Scientist: A methionine in a long loop of the target, an EthD family reductase from a Deltaproteobacteria bacterium, meets two helices of our 94-residue minibinder.

The target sequence is MATHRLIVFTEPMPGREDEYNKWYDEVHLKEVLEVDGFVAAQRFELSETQAAVGGEPAEPPSRFMAIYEIEADDAQKVLDGLGASAGTMNMSDAMNMAEAKAFAFTAIGPRVLST

The starting binder is SFEELRELMKEASELLAKLREELKDDSDLSMAPFFMHDMMKAMYELLREFFEIAGGGEDEEEYEKLAKEYKKLIKNVRQLYEQVVEYKRERERQ

A model of the two together, with the target as the first chain:
Amino acid sequence: MATHRLIVFTEPMPGREDEYNKWYDEVHLKEVLEVDGFVAAQRFELSETQAAVGGEPAEPPSRFMAIYEIEADDAQKVLDGLGASAGTMNMSDAMNMAEAKAFAFTAIGPRVLST
Amino acid sequence: SFEELRELMKEASELLAKLREELKDDSDLSMAPFFMHDMMKAMYELLREFFEIAGGGEDEEEYEKLAKEYKKLIKNVRQLYEQVVEYKRERERQ
Repeated sequence: MATHRLIVFTEPMPGREDEYNKWYDEVHLKEVLEVDGFVAAQRFELSETQAAVGGEPAEPPSRFMAIYEIEADDAQKVLDGLGASAGTMNMSDAMNMAEAKAFAFTAIGPRVLST
Repeated sequence: SFEELRELMKEASELLAKLREELKDDSDLSMAPFFMHDMMKAMYELLREFFEIAGGGEDEEEYEKLAKEYKKLIKNVRQLYEQVVEYKRERERQ
């Protein structure tokens, strides 16, 4: 079984950040994790501290990001399953769906821990 | 009921057609076409389920369950449609 990550960048609609976060934390993560192959999720907010490569930091895709952990032989089948469920999930209009971005990555090496 | 379900099916179809027209030939809306595709897949599955109920030993409880799914689909399509229209309008003002 192979390891994958789905990285999702989203924003709240203006003035609706609290509603967006509450819905995401209390409703959305659970619904996504019901899809076969999704095993964990964690949400992140853009840190105030950033690395400055070459003196100018890159423009971040969004202020909020979610990492979904996927364990599957066929990542496309897992994402197709997400797609099949997504149309009838309990979505919130406090999230800017029109500008959302998502990217899937597959592990190319083992998880390396600090010594 | 059957009549409620028929009206929901018509509403979902009309909203998806409007959304598709708004997304036609627009490359700026990166994830919106994928969300629309997912919603179209969901509509096809709900249509298949409808014909199975209508063709078999169906009861009102099965129709009501299906109506709930159509209402969720319609809500999601309308929300995306409204956000797409607003995004495009904001883009034109710039």

Colleague: That is target Met97, which meets binder helices 2 and 3. All the structures and binding effects we discuss come from computation, not measurement.

Scientist: Binder Met31, in helix 2, touches target Ala100, Lys101 and Ala102, while Lys72, in helix 3, hydrogen-bonds to target Thr88's backbone. How do Met31→Phe and Lys72→Gln affect recognition?

Colleague: Predicted recognition improves greatly, making this mutant the best design so far. Phe31 lies against target Met97 and Ala98, and Gln72 runs along target Thr88 to Asn90, bonding to Met89's backbone. The ring may suit that nonpolar patch, but either swap could be responsible.

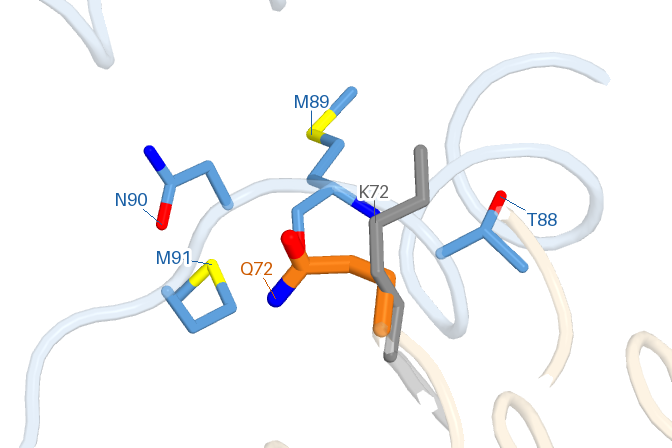
Lys72→Gln beside target Thr88 to Met91, with the old side chain gray, the new one orange and target residues blue. Only one of the repeated predictions is pictured each time, with dashes for its possible hydrogen bonds; a bond that most other predictions lack is treated as absent in the text.

Scientist: Leu46, in helix 2, grazes target Thr88, and Leu73, in helix 3, rests on target Gly87. Should I expect Leu46→Trp with Leu73→Tyr to boost binding?

Colleague: No, expect a steep decline, so both leucines stay. The mutant cannot be placed reliably on the target. Perhaps two large rings leave too little room for a close approach.

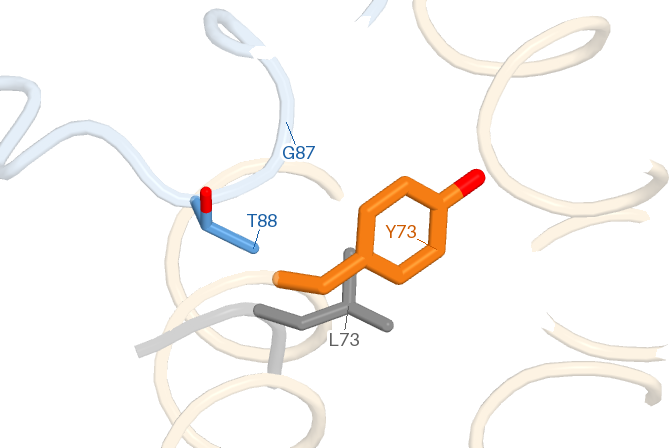
Leu73→Tyr beside target Gly87 and Thr88.

Scientist: In helix 3, Asn76 hydrogen-bonds to the target backbone at Gly87 and Met89, and Gln83 at Met95 and Met97. How do Asn76→Leu and Gln83→Lys change affinity?

Colleague: They are predicted to lower it sharply, and neither is kept. No dependable complex emerges. Amides both donate and accept hydrogen bonds, whereas leucine's side chain does neither and lysine's only donates, so the grip on the loop probably suffers.

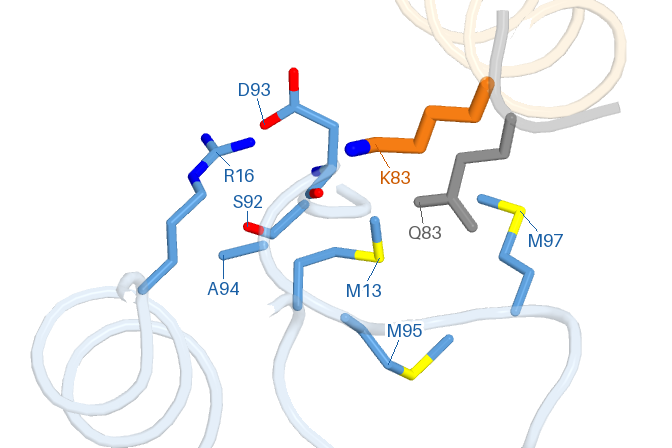
Gln83→Lys, overlaid on the earlier design's pose, near target Asp93, Met95 and Met97.

Scientist: Met39, in helix 2, brushes target Gly87, where binder Leu73 also sits. Does binding get worse or better with Met39→Leu and Leu73→Ile?

Colleague: Worse, by prediction, so both are dropped. Leu39 settles against target Gly87, Ile73 shifts to target Thr88, and binder Gln72 loses target Asn90. The altered branching may disturb the local fit.

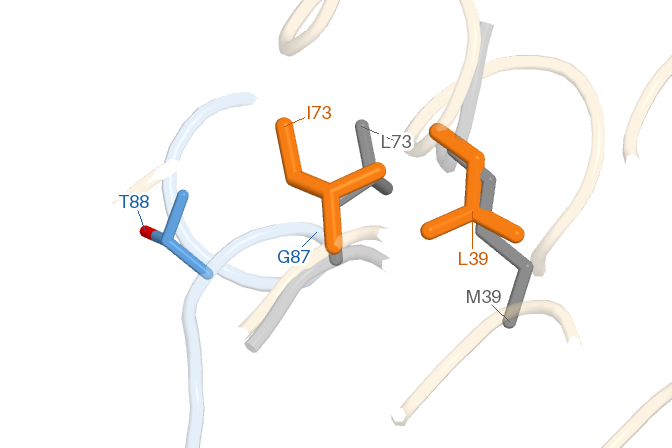
Leu73→Ile and Met39→Leu beside target Gly87 and Thr88.

Scientist: Phe31 and Phe35, in helix 2, both contact target Met97. Do Phe31→Val and Phe35→Ile leave binding unchanged?

Colleague: No, computed binding falls steeply, and both rings stay. How this mutant would sit is unclear. Smaller side chains that branch near the backbone cover less surface and suit helices less well, which may explain it.

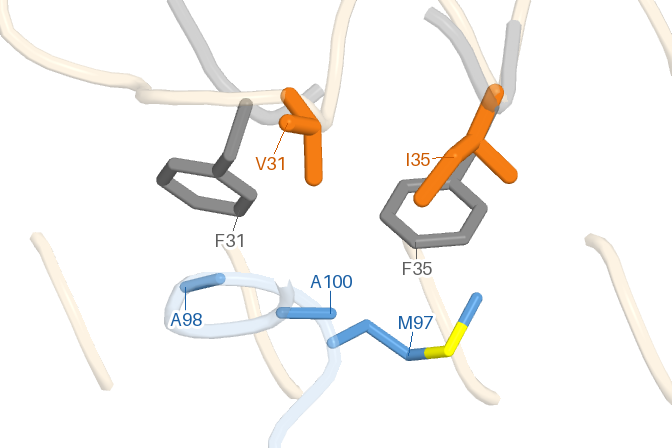
Phe31→Val and Phe35→Ile near target Met97, Ala98 and Ala100.

Scientist: Asp38, in helix 2, meets target Gly83 and Ala86. Gln79, in helix 3, bonds to target Met91's backbone and touches Asp93. What do Asp38→Gly and Gln79→Met do for recognition?

Colleague: Modelled recognition improves, and both carry forward. Met79 lies along target Met91, Ser92 and Asp93, while Gly38 makes little contact. Binder Phe34 gains target Gly83, and Phe31 moves to target Ala100 and Ala102. Removing a charge from a nonpolar surface may help, as may methionine's broader packing.

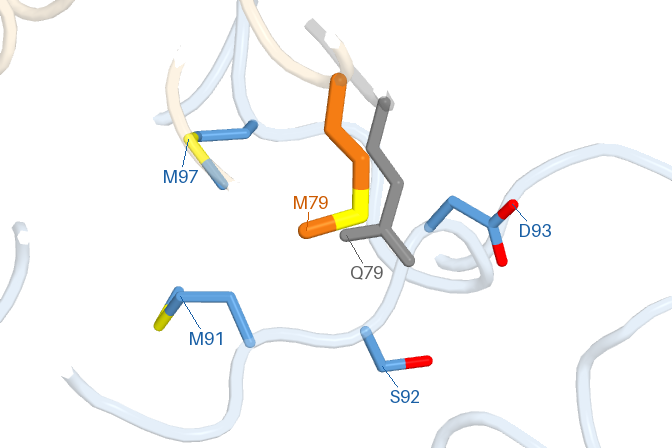
Gln79→Met beside target Met91, Ser92 and Asp93.

Scientist: Lys41, in helix 2, forms a salt bridge with target Asp80, and Val84, in helix 3, skims target Ala98. Should I expect a boost from Lys41→Met and Val84→Tyr?

Colleague: No, expect a decline, so neither stays. Met41 trades the bridge for contact with target Ala84, while Tyr84 still hardly reaches target Ala98. Binder Leu80 loses its contact with that alanine and Gln83 its hydrogen bond there, suggesting that tyrosine unsettles its neighbours.

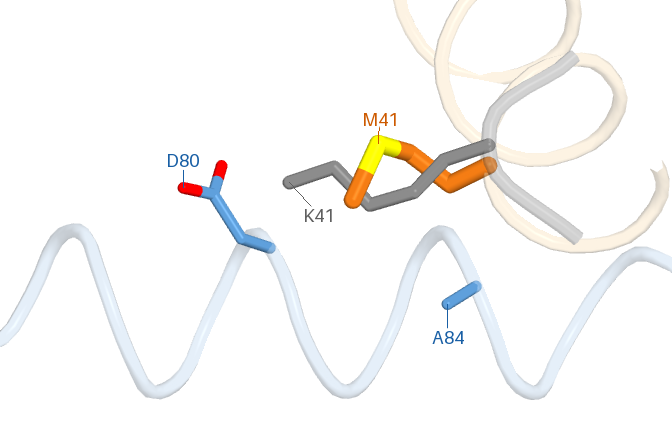
Lys41→Met near target Asp80 and Ala84.

Scientist: Phe34, in helix 2, covers target Leu79 and Gly83, and binder Gln72 bonds to target Met89's backbone. How do Phe34→Ala and Gln72→Trp change affinity?

Colleague: Predicted affinity drops a long way, and both are discarded. There is no trustworthy structure to inspect, but alanine probably gives up nonpolar coverage, and tryptophan may crowd the loop.

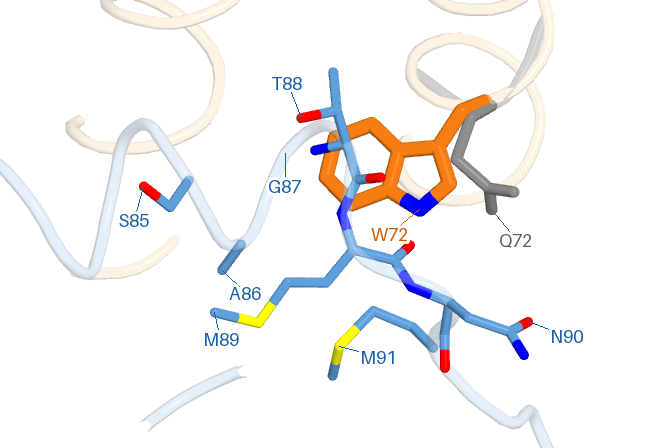
Gln72→Trp, overlaid on the earlier design's pose, beside target Ser85 to Met91.

Scientist: Binder Met39 lightly contacts target Gly83, Gly87 and Met97, and Glu69, in helix 3, grazes target Thr88. Is binding worse or better with Met39→Phe and Glu69→Lys?

Colleague: Better, the predictions say, and this becomes the best design so far. Phe39 presses against target Ala86, Gly87 and Met97, while Lys69 stays peripheral. The ring plausibly fills space over those small helix residues, though the charge reversal could contribute.

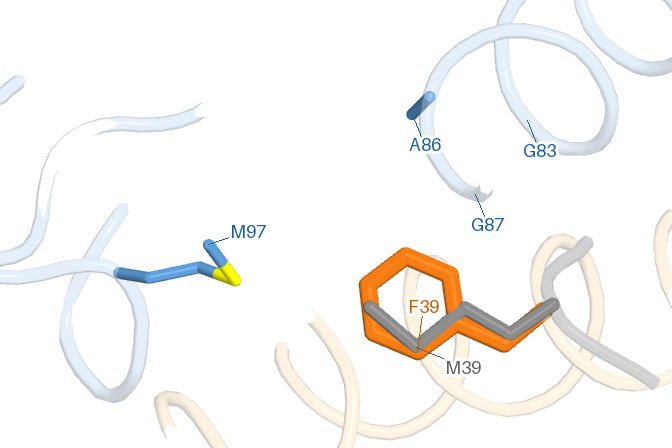
Met39→Phe among target Gly83, Ala86, Gly87 and Met97.

Scientist: Leu80, in helix 3, touches target Met97 and Ala98, and binder Gln83 bonds to the backbone of both and of Met95. Do Leu80→Gly and Gln83→Met leave binding unchanged?

Colleague: No, computed binding goes down sharply, so neither is kept. Gly80 scarcely reaches target Met97, and Met83 touches it without the hydrogen bonds. Binder Phe31 also leaves target Ala100 to Ala102. Lost packing and lost bonds probably both matter.

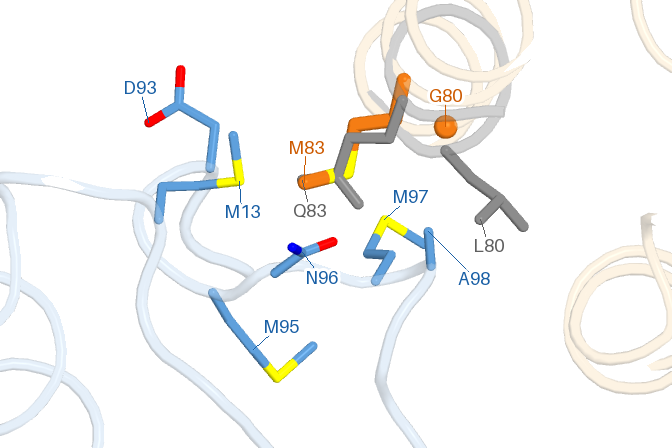
Gln83→Met and Leu80→Gly near target Met95 to Ala98.

Scientist: Binder Phe35 rests on target Met97, and Lys41 now on target Ala84. Could you help me understand how Phe35→Leu and Lys41→Ala affect recognition?

Colleague: It is predicted to improve, and both carry forward. Leu35 keeps target Met97, while Ala41 makes only faint contact. Binder Leu29 and Ala32 gain target Glu99 and Ala98, respectively. Trimming bulk may let helix 2 settle closer.

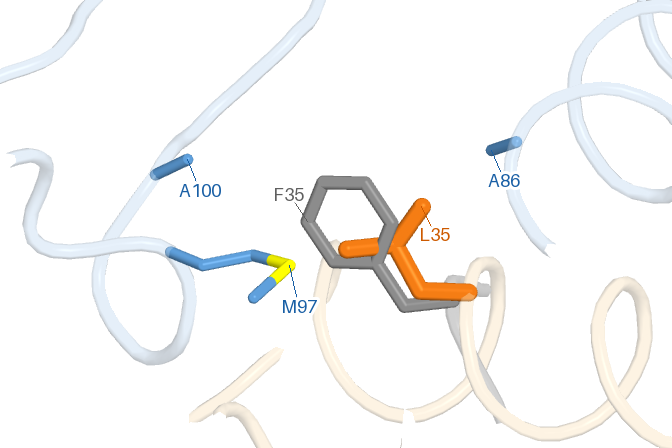
Phe35→Leu near target Ala86, Met97 and Ala100.

Scientist: Binder Met79 lines target Met91 to Asp93, and Val84 brushes target Ala98. Should Met79→Arg with Val84→Ile boost binding?

Colleague: No, a decline is expected, so both are dropped. Arg79 bonds to target Met91's backbone and touches Asp93 without a salt bridge. Ile84 meets target Ala98, but binder Leu29 and Ala32 lose their new contacts. The gains apparently fail to repay the lost packing.

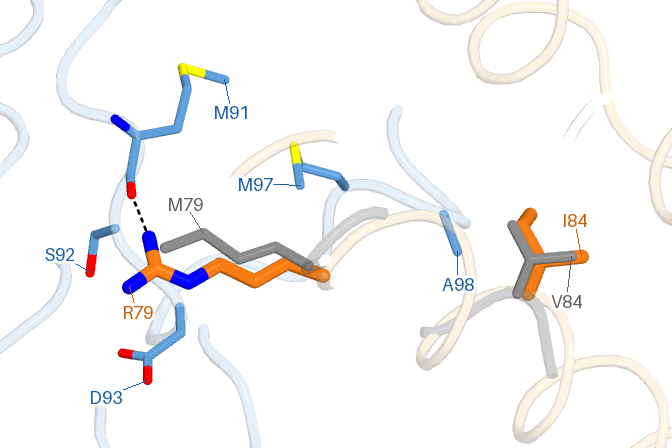
Met79→Arg and Val84→Ile near target Met91, Asp93 and Ala98.

Scientist: Binder Leu35 and Leu80 both touch target Met97, and Leu80 also target Ala98. How do Leu35→Val and Leu80→Ala change affinity?

Colleague: They lower modelled affinity greatly, and the leucines stay. Both replacements still reach target Met97, but Ala80 misses target Ala98, and binder Phe31 abandons target Ala100 and Ala102 for Met97 and Ala98. Shorter side chains seem to leave this patch underfilled.

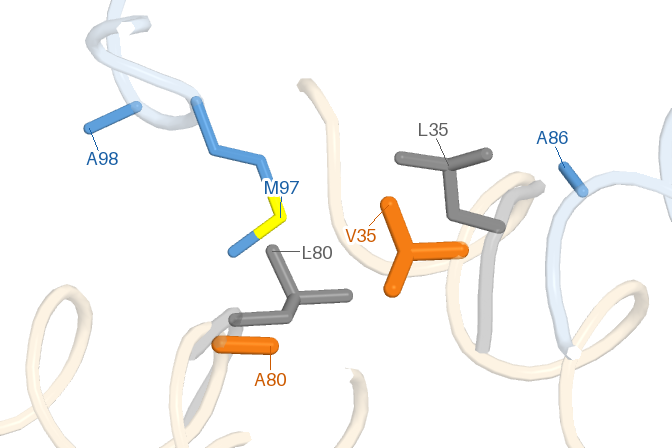
Leu80→Ala and Leu35→Val around target Ala86, Met97 and Ala98.

Scientist: Binder Phe31 covers target Ala100 and Ala102, and Phe39 target Ala86 and Gly87. Is binding worse or better with Phe31→Leu and Phe39→Lys?

Colleague: Much worse, by prediction, so neither stays. Leu31 holds the same patch, but Lys39 only skims the target helix, and binder Leu35 loses target Met97. A charge in that nonpolar space is the likelier cause, though it is not isolated.

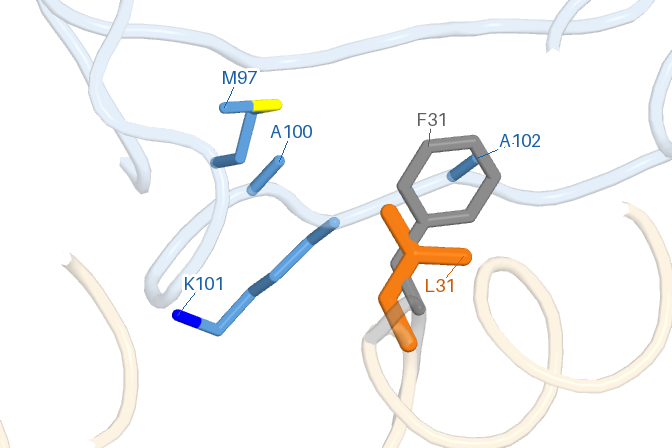
Phe31→Leu beside target Ala100, Lys101 and Ala102.

Scientist: Binder Gly38 grazes target Gly83 and Ala84, and Tyr87, in helix 3, leans on target Glu99. Do Gly38→Trp and Tyr87→Lys leave binding unchanged?

Colleague: No, predicted binding falls heavily, and both are discarded. Lys87 gains a salt bridge with target Glu99, and Trp38 contacts target Leu82, Gly83 and Ala86, but binder Phe34 loses target Leu79 and Gly83. Tryptophan may displace a more useful neighbour.

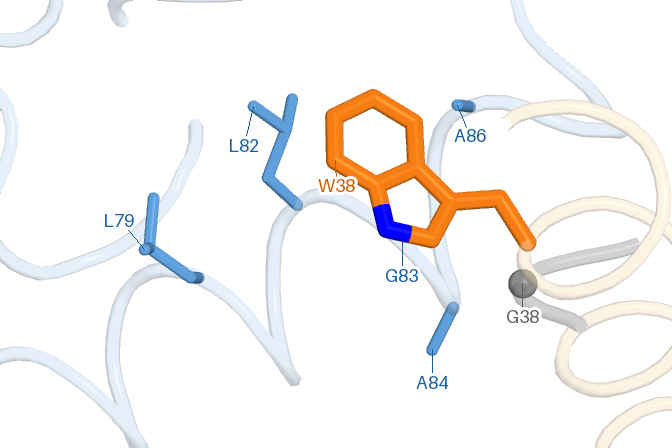
Gly38→Trp near target Leu79, Leu82, Gly83 and Ala86.

Scientist: With binder Phe39 on target Ala86 and Gly87, and Val84 just reaching target Ala98, what happens to recognition with Phe39→Trp and Val84→Thr?

Colleague: Computed recognition suffers, so neither is kept. Trp39 retains those contacts and adds target Met97 and a bond to Gly83's backbone. Thr84 remains marginal, and binder Leu29 loses target Glu99. The contacts don't clearly explain the decline.

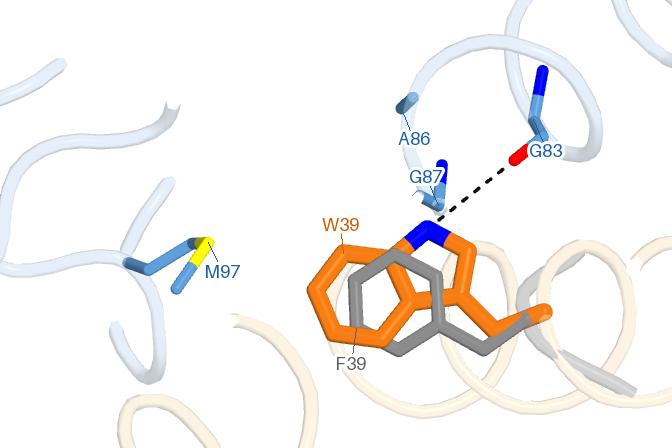
Phe39→Trp among target Gly83, Ala86, Gly87 and Met97.

Scientist: Which design is best overall?

Colleague: The one carrying Met31→Phe, Phe35→Leu, Asp38→Gly, Met39→Phe, Lys41→Ala, Glu69→Lys, Lys72→Gln and Gln79→Met. It is predicted to bind far better than the start, with a confidently modelled interface.

Its sequence is SFEELRELMKEASELLAKLREELKDDSDLSFAPFLMHGFMAAMYELLREFFEIAGGGEDEEEYEKLAKKYKQLIKNVRMLYEQVVEYKRERERQ

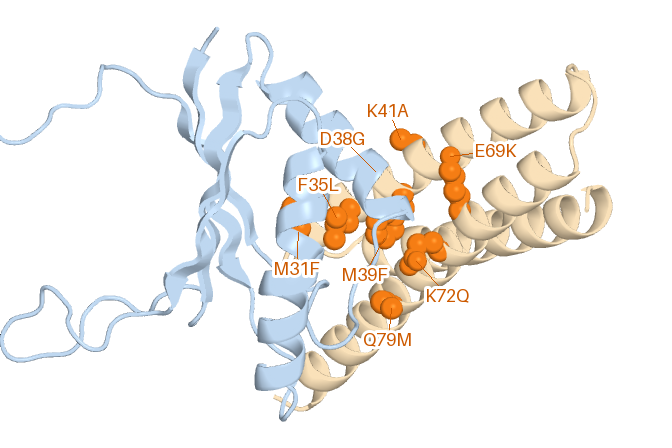
The final complex, with the target pale blue, the binder pale orange and side chains that differ from the start as orange spheres.

Scientist: So what does this target want from a binder?

Colleague: The predictions favor nonpolar coverage combined with hydrogen bonds to the loop's backbone, although paired swaps leave individual credit uncertain. Binder Leu35 and Leu80 flank target Met97, phenylalanines at binder positions 34 and 39 cover the target helix, and Phe31 covers target Ala100 and Ala102. Along binder helix 3, the amides of Gln72, Asn76 and Gln83 hold the loop, while Met79 and Tyr87 lie against it. Small residues are favored at binder positions 38 and 41.

On the binder, the predictions argue against replacing those amides, shrinking Leu80, putting valine or isoleucine at 35, adding charge at 39 or 79, and placing tryptophan or tyrosine against the target helix, even where extra contacts appear.